# Nanobody variants against a DUF1652 domain-containing protein

The target, a DUF1652 domain-containing protein from Pseudomonadota: MSDQALTLDDAMQLVSEAFLPCGCVTSANPDDDSFSFTVMDGSGSEVLRVPNVSREEYSHAQHLGSVIEQARLEVEDKAQRLEPWTMPALDDDTGIPETPPNY

The starting nanobody, numbered sequentially along its chain: EVKLVESGGGLVQPGGSLRLSCAASGFTFSIAVMAWYRQTPGKQRDLVADIPIDGSTYYGDSVKGRFTISRDNTKNTVYLQMNSLKPEDTAVYYCTARFTDSTTQSNWVISWGQGTQVTVSS

This is the structural model for those sequences.
Amino acid sequence: MSDQALTLDDAMQLVSEAFLPCGCVTSANPDDDSFSFTVMDGSGSEVLRVPNVSREEYSHAQHLGSVIEQARLEVEDKAQRLEPWTMPALDDDTGIPETPPNY
Amino acid sequence: EVKLVESGGGLVQPGGSLRLSCAASGFTFSIAVMAWYRQTPGKQRDLVADIPIDGSTYYGDSVKGRFTISRDNTKNTVYLQMNSLKPEDTAVYYCTARFTDSTTQSNWVISWGQGTQVTVSS
């Protein structure tokens, strides 16, 4: 069960926290299981926009981690400095991340 | 115009090998995240492997140790070497690219190829 599909809400929460100190706003698409996110610099200017992260992409937590890490490289290539980040590990039986997110 | 053209699929016996290629154009290949997905009938597309610009790689658990993704930035081509093929590897394989859209410079988008069929059967 360690590679079970993340829920849309869990994926969006992980992404929203992955670009500190840059801001990151996530938005669920109401008509499907995809979401978008936008990373902003300290002035509020858009640095990177990812218009559609599909269920195929976030259904494997390890792959979502790769997507986020690559998006972080894109943000850093635009002269932004990010805090270190890595994809949290998930428990096999519960789906609760081993590193505590917001609780 | 973005184009991703897969080739190298076919029929192979269990235990055999195939090498898929994906020729890419219409974007800056050297800074794109390339990946392979596959889809069996009646199932959702599933990740096989990715290769970001730094050359690190990720493989789905079912193919780890048997498949190798690689890229040649001088040829704008990504490859999937598939060894020790099993009947469950039978699927349509799709090449994908994530890249920064040059017209907006901030949009990080995804494109999909048309797919190539791999059939592993006695």

All structures and binding outcomes here were predicted by computation, and none was measured.

1. The nanobody mutations I31→S + Y58→V were superior to the start by the score and became the baseline. In CDR1, residue 31 had grazed target E74 and now also grazed Q70, while residue 58 in CDR2 stayed against target Q62. Binder D50 gained a hydrogen bond to target S66, so the smaller side chains may have let CDR2 settle against that helix.

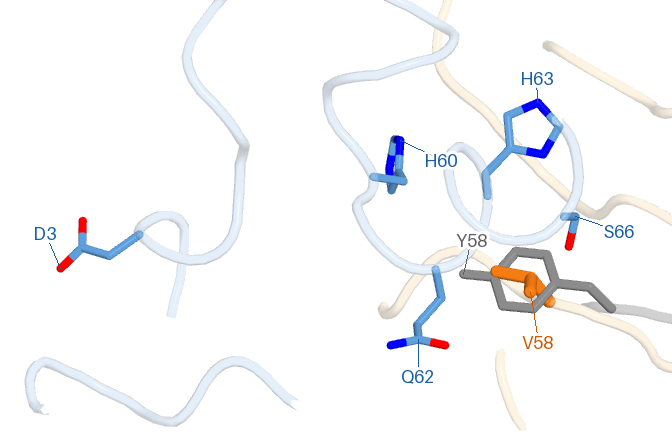
Y58→V near target Q62, H63 and S66, with the old side chain gray, the new one orange and target residues blue. Here and below, any dashes link polar atoms that lie close in one sampled model; the discussion ignores those that don't recur across predictions.

2. D50→E + V109→L was far inferior to the baseline by the score. D50 had rested on target H63 and hydrogen-bonded to both H63 and S66, but the longer glutamate kept only the S66 bond. Binder D46 also lost its bond to target H60. In CDR3, leucine met target P51 as valine had, making position 50 the likelier cause.

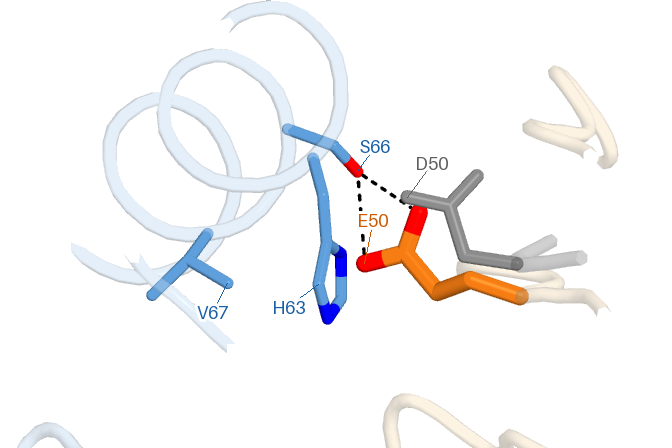
D50→E beside target H63, S66 and V67.

3. With A35→F + T100→D, the variant was far inferior by the score and had no reliably predicted binding position. A35 in CDR1 had lightly touched target H63, and T100 in CDR3 had hydrogen-bonded to target E74. Phenylalanine may have crowded the helix, and aspartate would have brought two negative charges together.

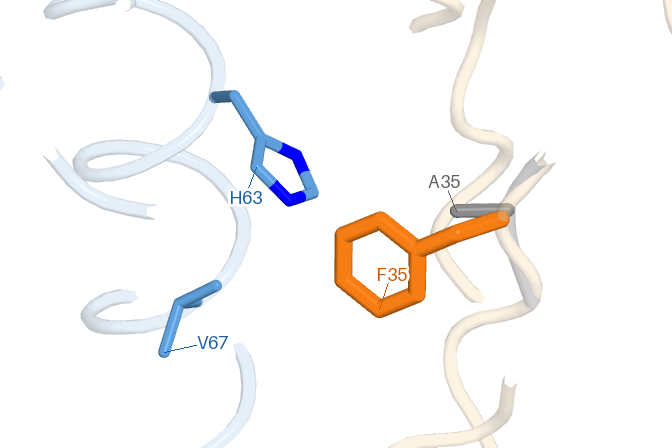
A35→F laid onto the baseline pose, with target H63 and V67.

4. A35→Y + T100→H proved inferior by the score. Tyrosine leaned on target H63, while histidine kept the bond to target E74 and added packing. However, binder D50 lost its bond to target H63, and framework residues D46 and L47 lost contacts with target H60. The added bulk perhaps disturbed more useful interactions than it made.

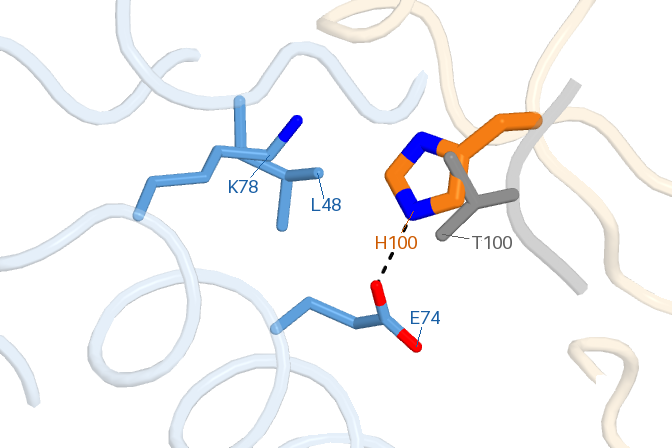
T100→H with target L48, E74 and K78.

5. By the score, R98→S + N107→D was far inferior, and the complex was uncertain. In CDR3, R98 had formed a salt bridge with target E57 and a hydrogen bond to the target backbone at N52. Serine lacked the charge and reach to replace it. N107 had only brushed target R49, so losing arginine probably mattered more.

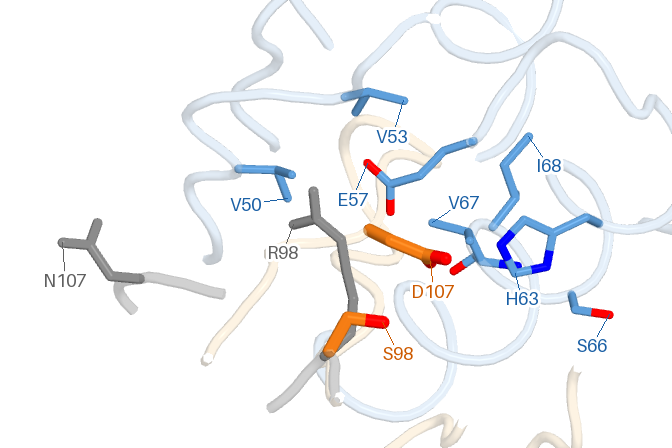
R98→S + N107→D laid onto the baseline pose, with target V50, V53 and E57.

6. R98→K + N107→S was also far inferior by the score, with no dependable pose. Lysine preserved the positive charge but not arginine's flat guanidinium group, which can donate hydrogen bonds in several directions. Holding target E57 and N52 together may have required that geometry, although the serine could have contributed to the loss.

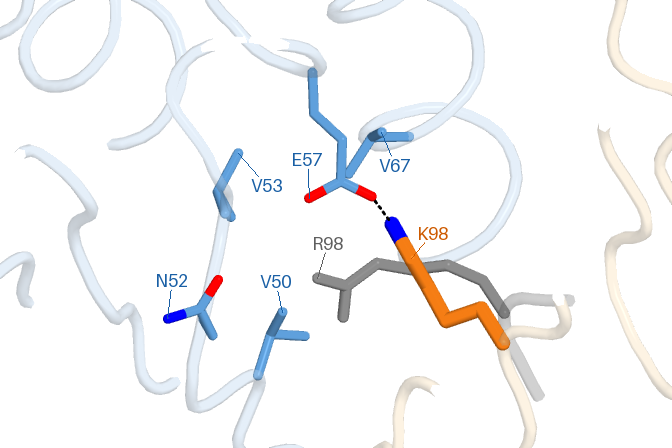
R98→K near target N52, V53 and E57.

7. N107→P + W108→G came out far inferior by the score and could not be placed with confidence. W108 in CDR3 had nestled between target strand residues L48 and V50 and helix residues V67, Q70, A71 and E74, with its backbone bonded to that of target R49. Glycine removed the ring filling this largely hydrophobic groove, and proline may have distorted the backbone pairing.

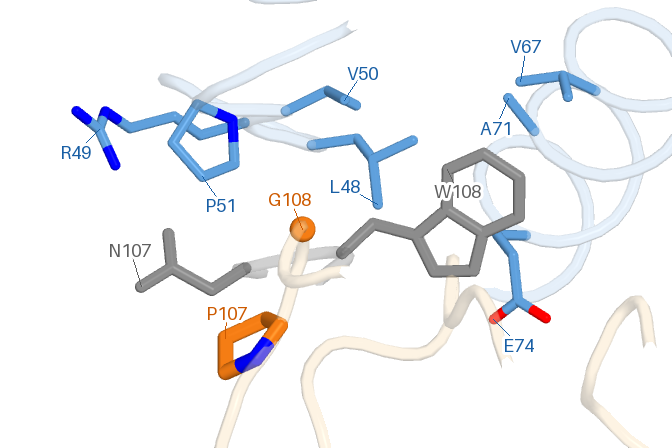
N107→P + W108→G laid onto the baseline pose, with target L48, V50, V67 and A71.

8. The variant V33→T + W108→Y was far inferior by the score, and its pose was doubtful. Tyrosine, though aromatic, is smaller and more polar than tryptophan and may have filled the groove poorly. Threonine also put a hydroxyl where V33 in CDR1 had pressed against target Q70, so the blame could not be assigned.

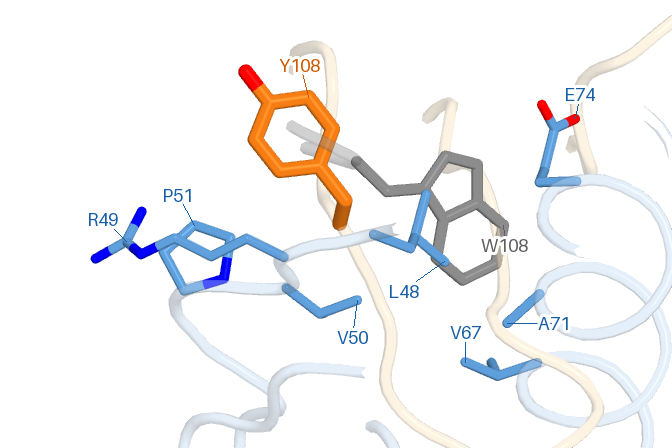
W108→Y laid onto the baseline pose, among target L48, V50, V67 and A71.

9. S31→L + Q105→Y + W108→G was far inferior by the score and gave no convincing complex. S31 had been marginal, and Q105 in CDR3 had bonded to target K78 through its backbone, which tyrosine could in principle do too. The missing tryptophan was the simplest explanation.

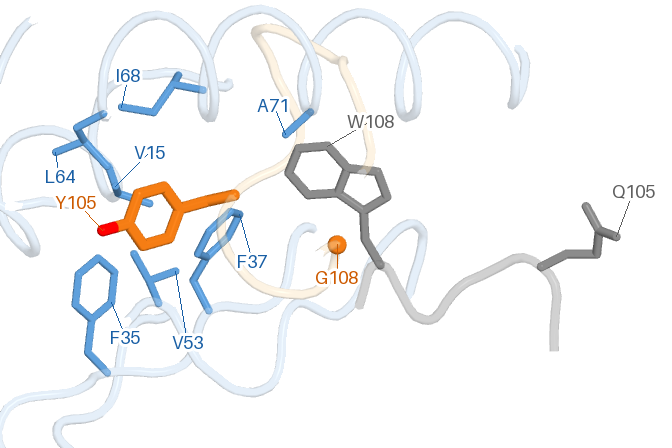
Q105→Y + W108→G laid onto the baseline pose, with target F35, F37, I68 and A71.

10. For A35→L + V109→Y, the result was far inferior by the score, with the pose unresolved. Both mutations enlarged small side chains, one beside target H63 and the other on target P51. Either site may have lacked the room.

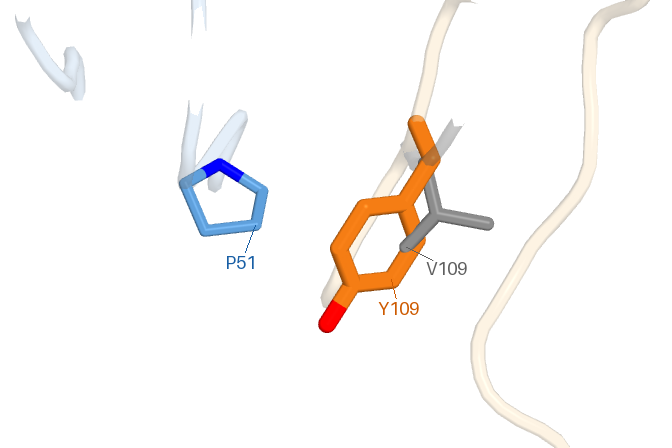
V109→Y beside target P51.

11. I53→P + V109→Y was likewise far inferior by the score and lacked a trustworthy pose. I53 had lain against target Q70 and L73, and proline may have reshaped CDR2. The shared tyrosine suggested that a large ring fitted poorly at target P51, but it was never tested alone.

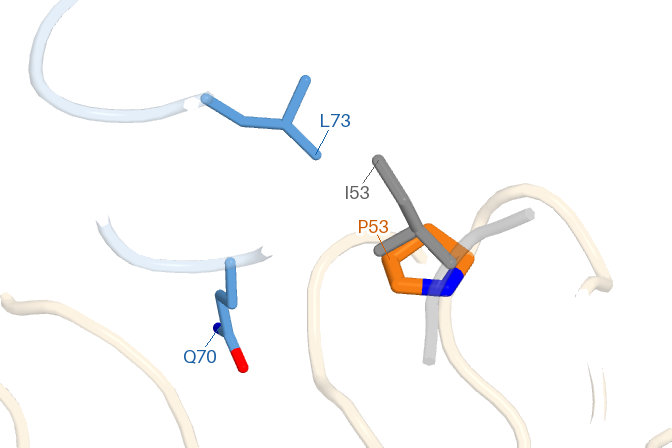
I53→P with target Q70 and L73.

12. I53→S + V58→L was superior by the score, and both mutations entered the baseline. Serine traded isoleucine's packing for side-chain and backbone hydrogen bonds to target Q70, plausibly a better match for that polar amide. Leucine reached target H63 as well as Q62. Elsewhere, binder Y37 bonded to the target backbone at E56, the backbone of binder L47 bonded to target H60, and binder I110 met target E57. An unfavorable approach between binder D54 and target E69 also disappeared.

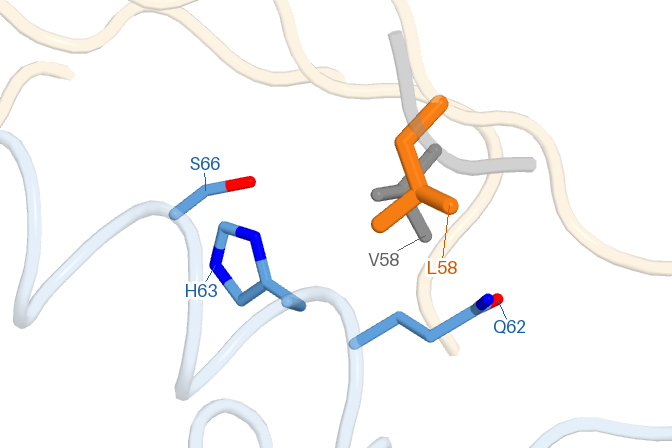
V58→L near target Q62, H63 and S66.

13. Against this baseline, P52→G + T100→Y + W108→G was far inferior by the score, and the nanobody adopted a different pose. Residue 52 moved from skimming target S66 and Q70 to skimming Q62 and H63. Residue 100 lost its bond to target E74 and found no consistent partner, while G108 merely grazed target E69 and T86. Losing the tryptophan anchor could have explained the shift.

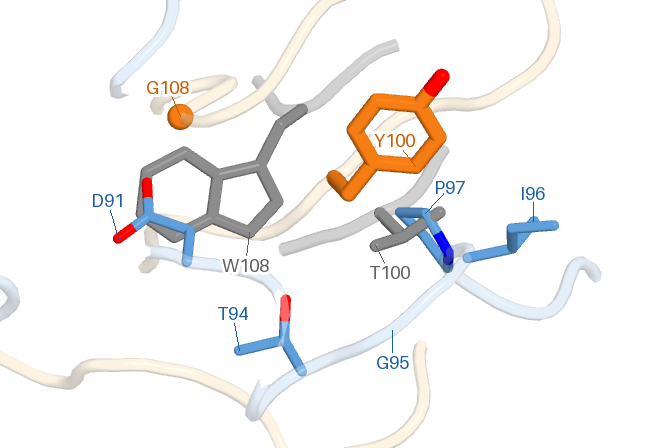
T100→Y + W108→G with the old binder laid onto the new pose, near target D91, I96 and P97.

14. L58→E + S106→L was far inferior by the score, leaving no reliable placement. Glutamate put a charge where leucine had covered target Q62 and H63. In CDR3, S106 had hydrogen-bonded to target E46 and paired its backbone with that of target R49. Replacing its hydroxyl with hydrophobic bulk may have disrupted both interactions.

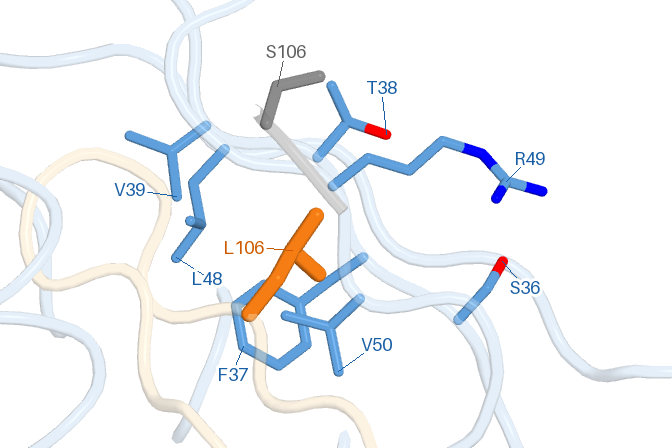
S106→L laid onto the baseline pose, with target L48, R49 and V50.

15. L58→V + Q105→A + N107→L was superior by the score and was carried forward as the baseline. Where N107 had only brushed target E46 and R49, leucine lay against R49 and P51, whose hydrocarbon portions suit a nonpolar partner. Alanine retained the backbone bond to target K78. Valine gave up target H63, and binder Y37 lost its bond to target E56. The new packing may have outweighed these losses, though no variant isolated it.

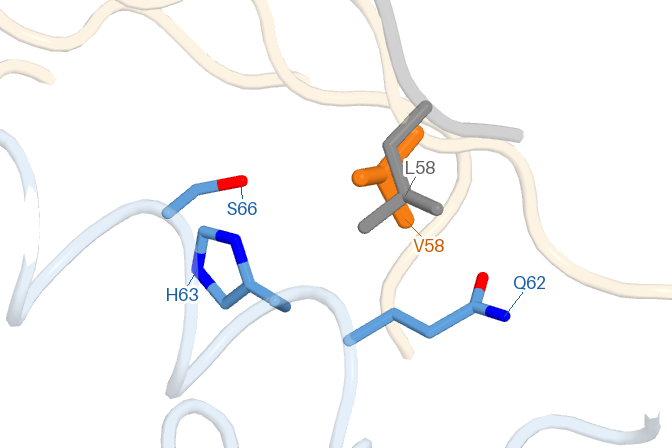
L58→V with target Q62, H63 and S66.

16. By the score, S31→R + R98→Q was far inferior, and no clear pose emerged. Neutral glutamine could not retain the salt bridge to target E57. The S31 backbone had by now formed a hydrogen bond to target Q70, which a bulky arginine might have disturbed.

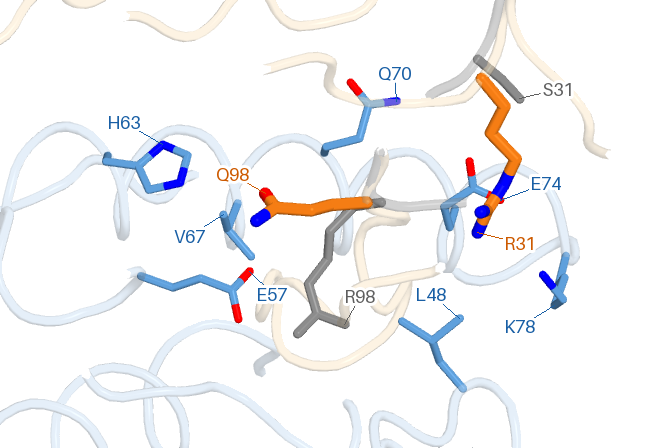
S31→R + R98→Q laid onto the baseline pose, with target E57, Q70 and E74.

17. V33→G + I110→K was inferior by the score. In CDR3, lysine kept isoleucine's packing against target E57 and added a salt bridge, while binder Y37 gained packing against target H63. Glycine, however, surrendered most of valine's contact with target Q70. That loss, or a second positive charge competing with binder R98, may have outweighed the gains.

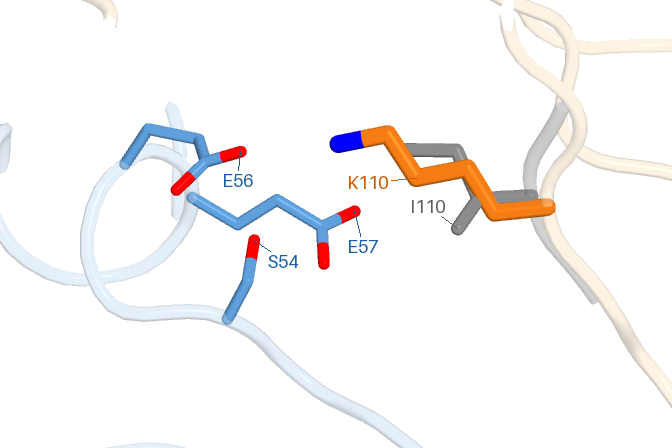
I110→K beside target S54, E56 and E57.

18. S31→L + R98→K was far inferior by the score, with no credible pose. Leucine added bulk near target Q70, and lysine replaced the arginine linking target N52 and E57. Every variant lacking R98 had fared this way, which pointed to arginine itself, although each carried a second mutation.

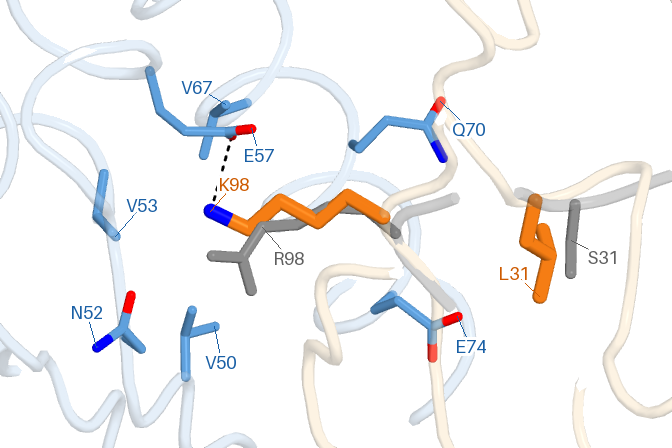
S31→L + R98→K with target N52, E57, Q70 and E74.

The best design was variant 15, which differed from the start by I31→S + I53→S + Y58→V + Q105→A + N107→L. It was far superior to the start by the score, and its interface was predicted with confidence.

Its sequence: EVKLVESGGGLVQPGGSLRLSCAASGFTFSSAVMAWYRQTPGKQRDLVADIPSDGSTVYGDSVKGRFTISRDNTKNTVYLQMNSLKPEDTAVYYCTARFTDSTTASLWVISWGQGTQVTVSS

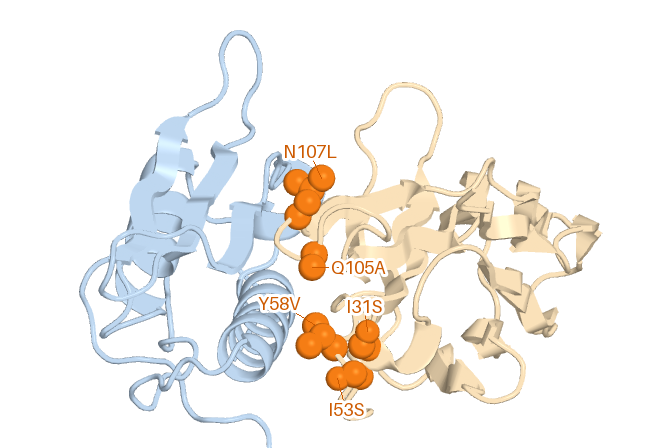
The whole final complex, with the target pale blue, the binder pale orange and side chains that differ from the start as orange spheres.

For this target, the predictions favored a CDR3 with tryptophan at 108 filling the groove between strand and helix, and arginine at 98 linking target N52 and E57. Around them, they favored small hydroxyl side chains at 100 and 106 for target E74 and E46, and aliphatic ones at 107, 109 and 110 against target R49, P51 and E57. Along the target helix, the preferred binder offered aspartate at 50 to H63 and S66, serines at 31 and 53 and valine at 33 to Q70, and valine or leucine at 58 to Q62.

Because mutations always came in groups, these preferences remained inferences. The predictions disfavored variants that replaced binder R98 or W108, lengthened D50, added bulk at 35, 106 or 109, put acids at 58 or 100, or stripped the side chain from 33.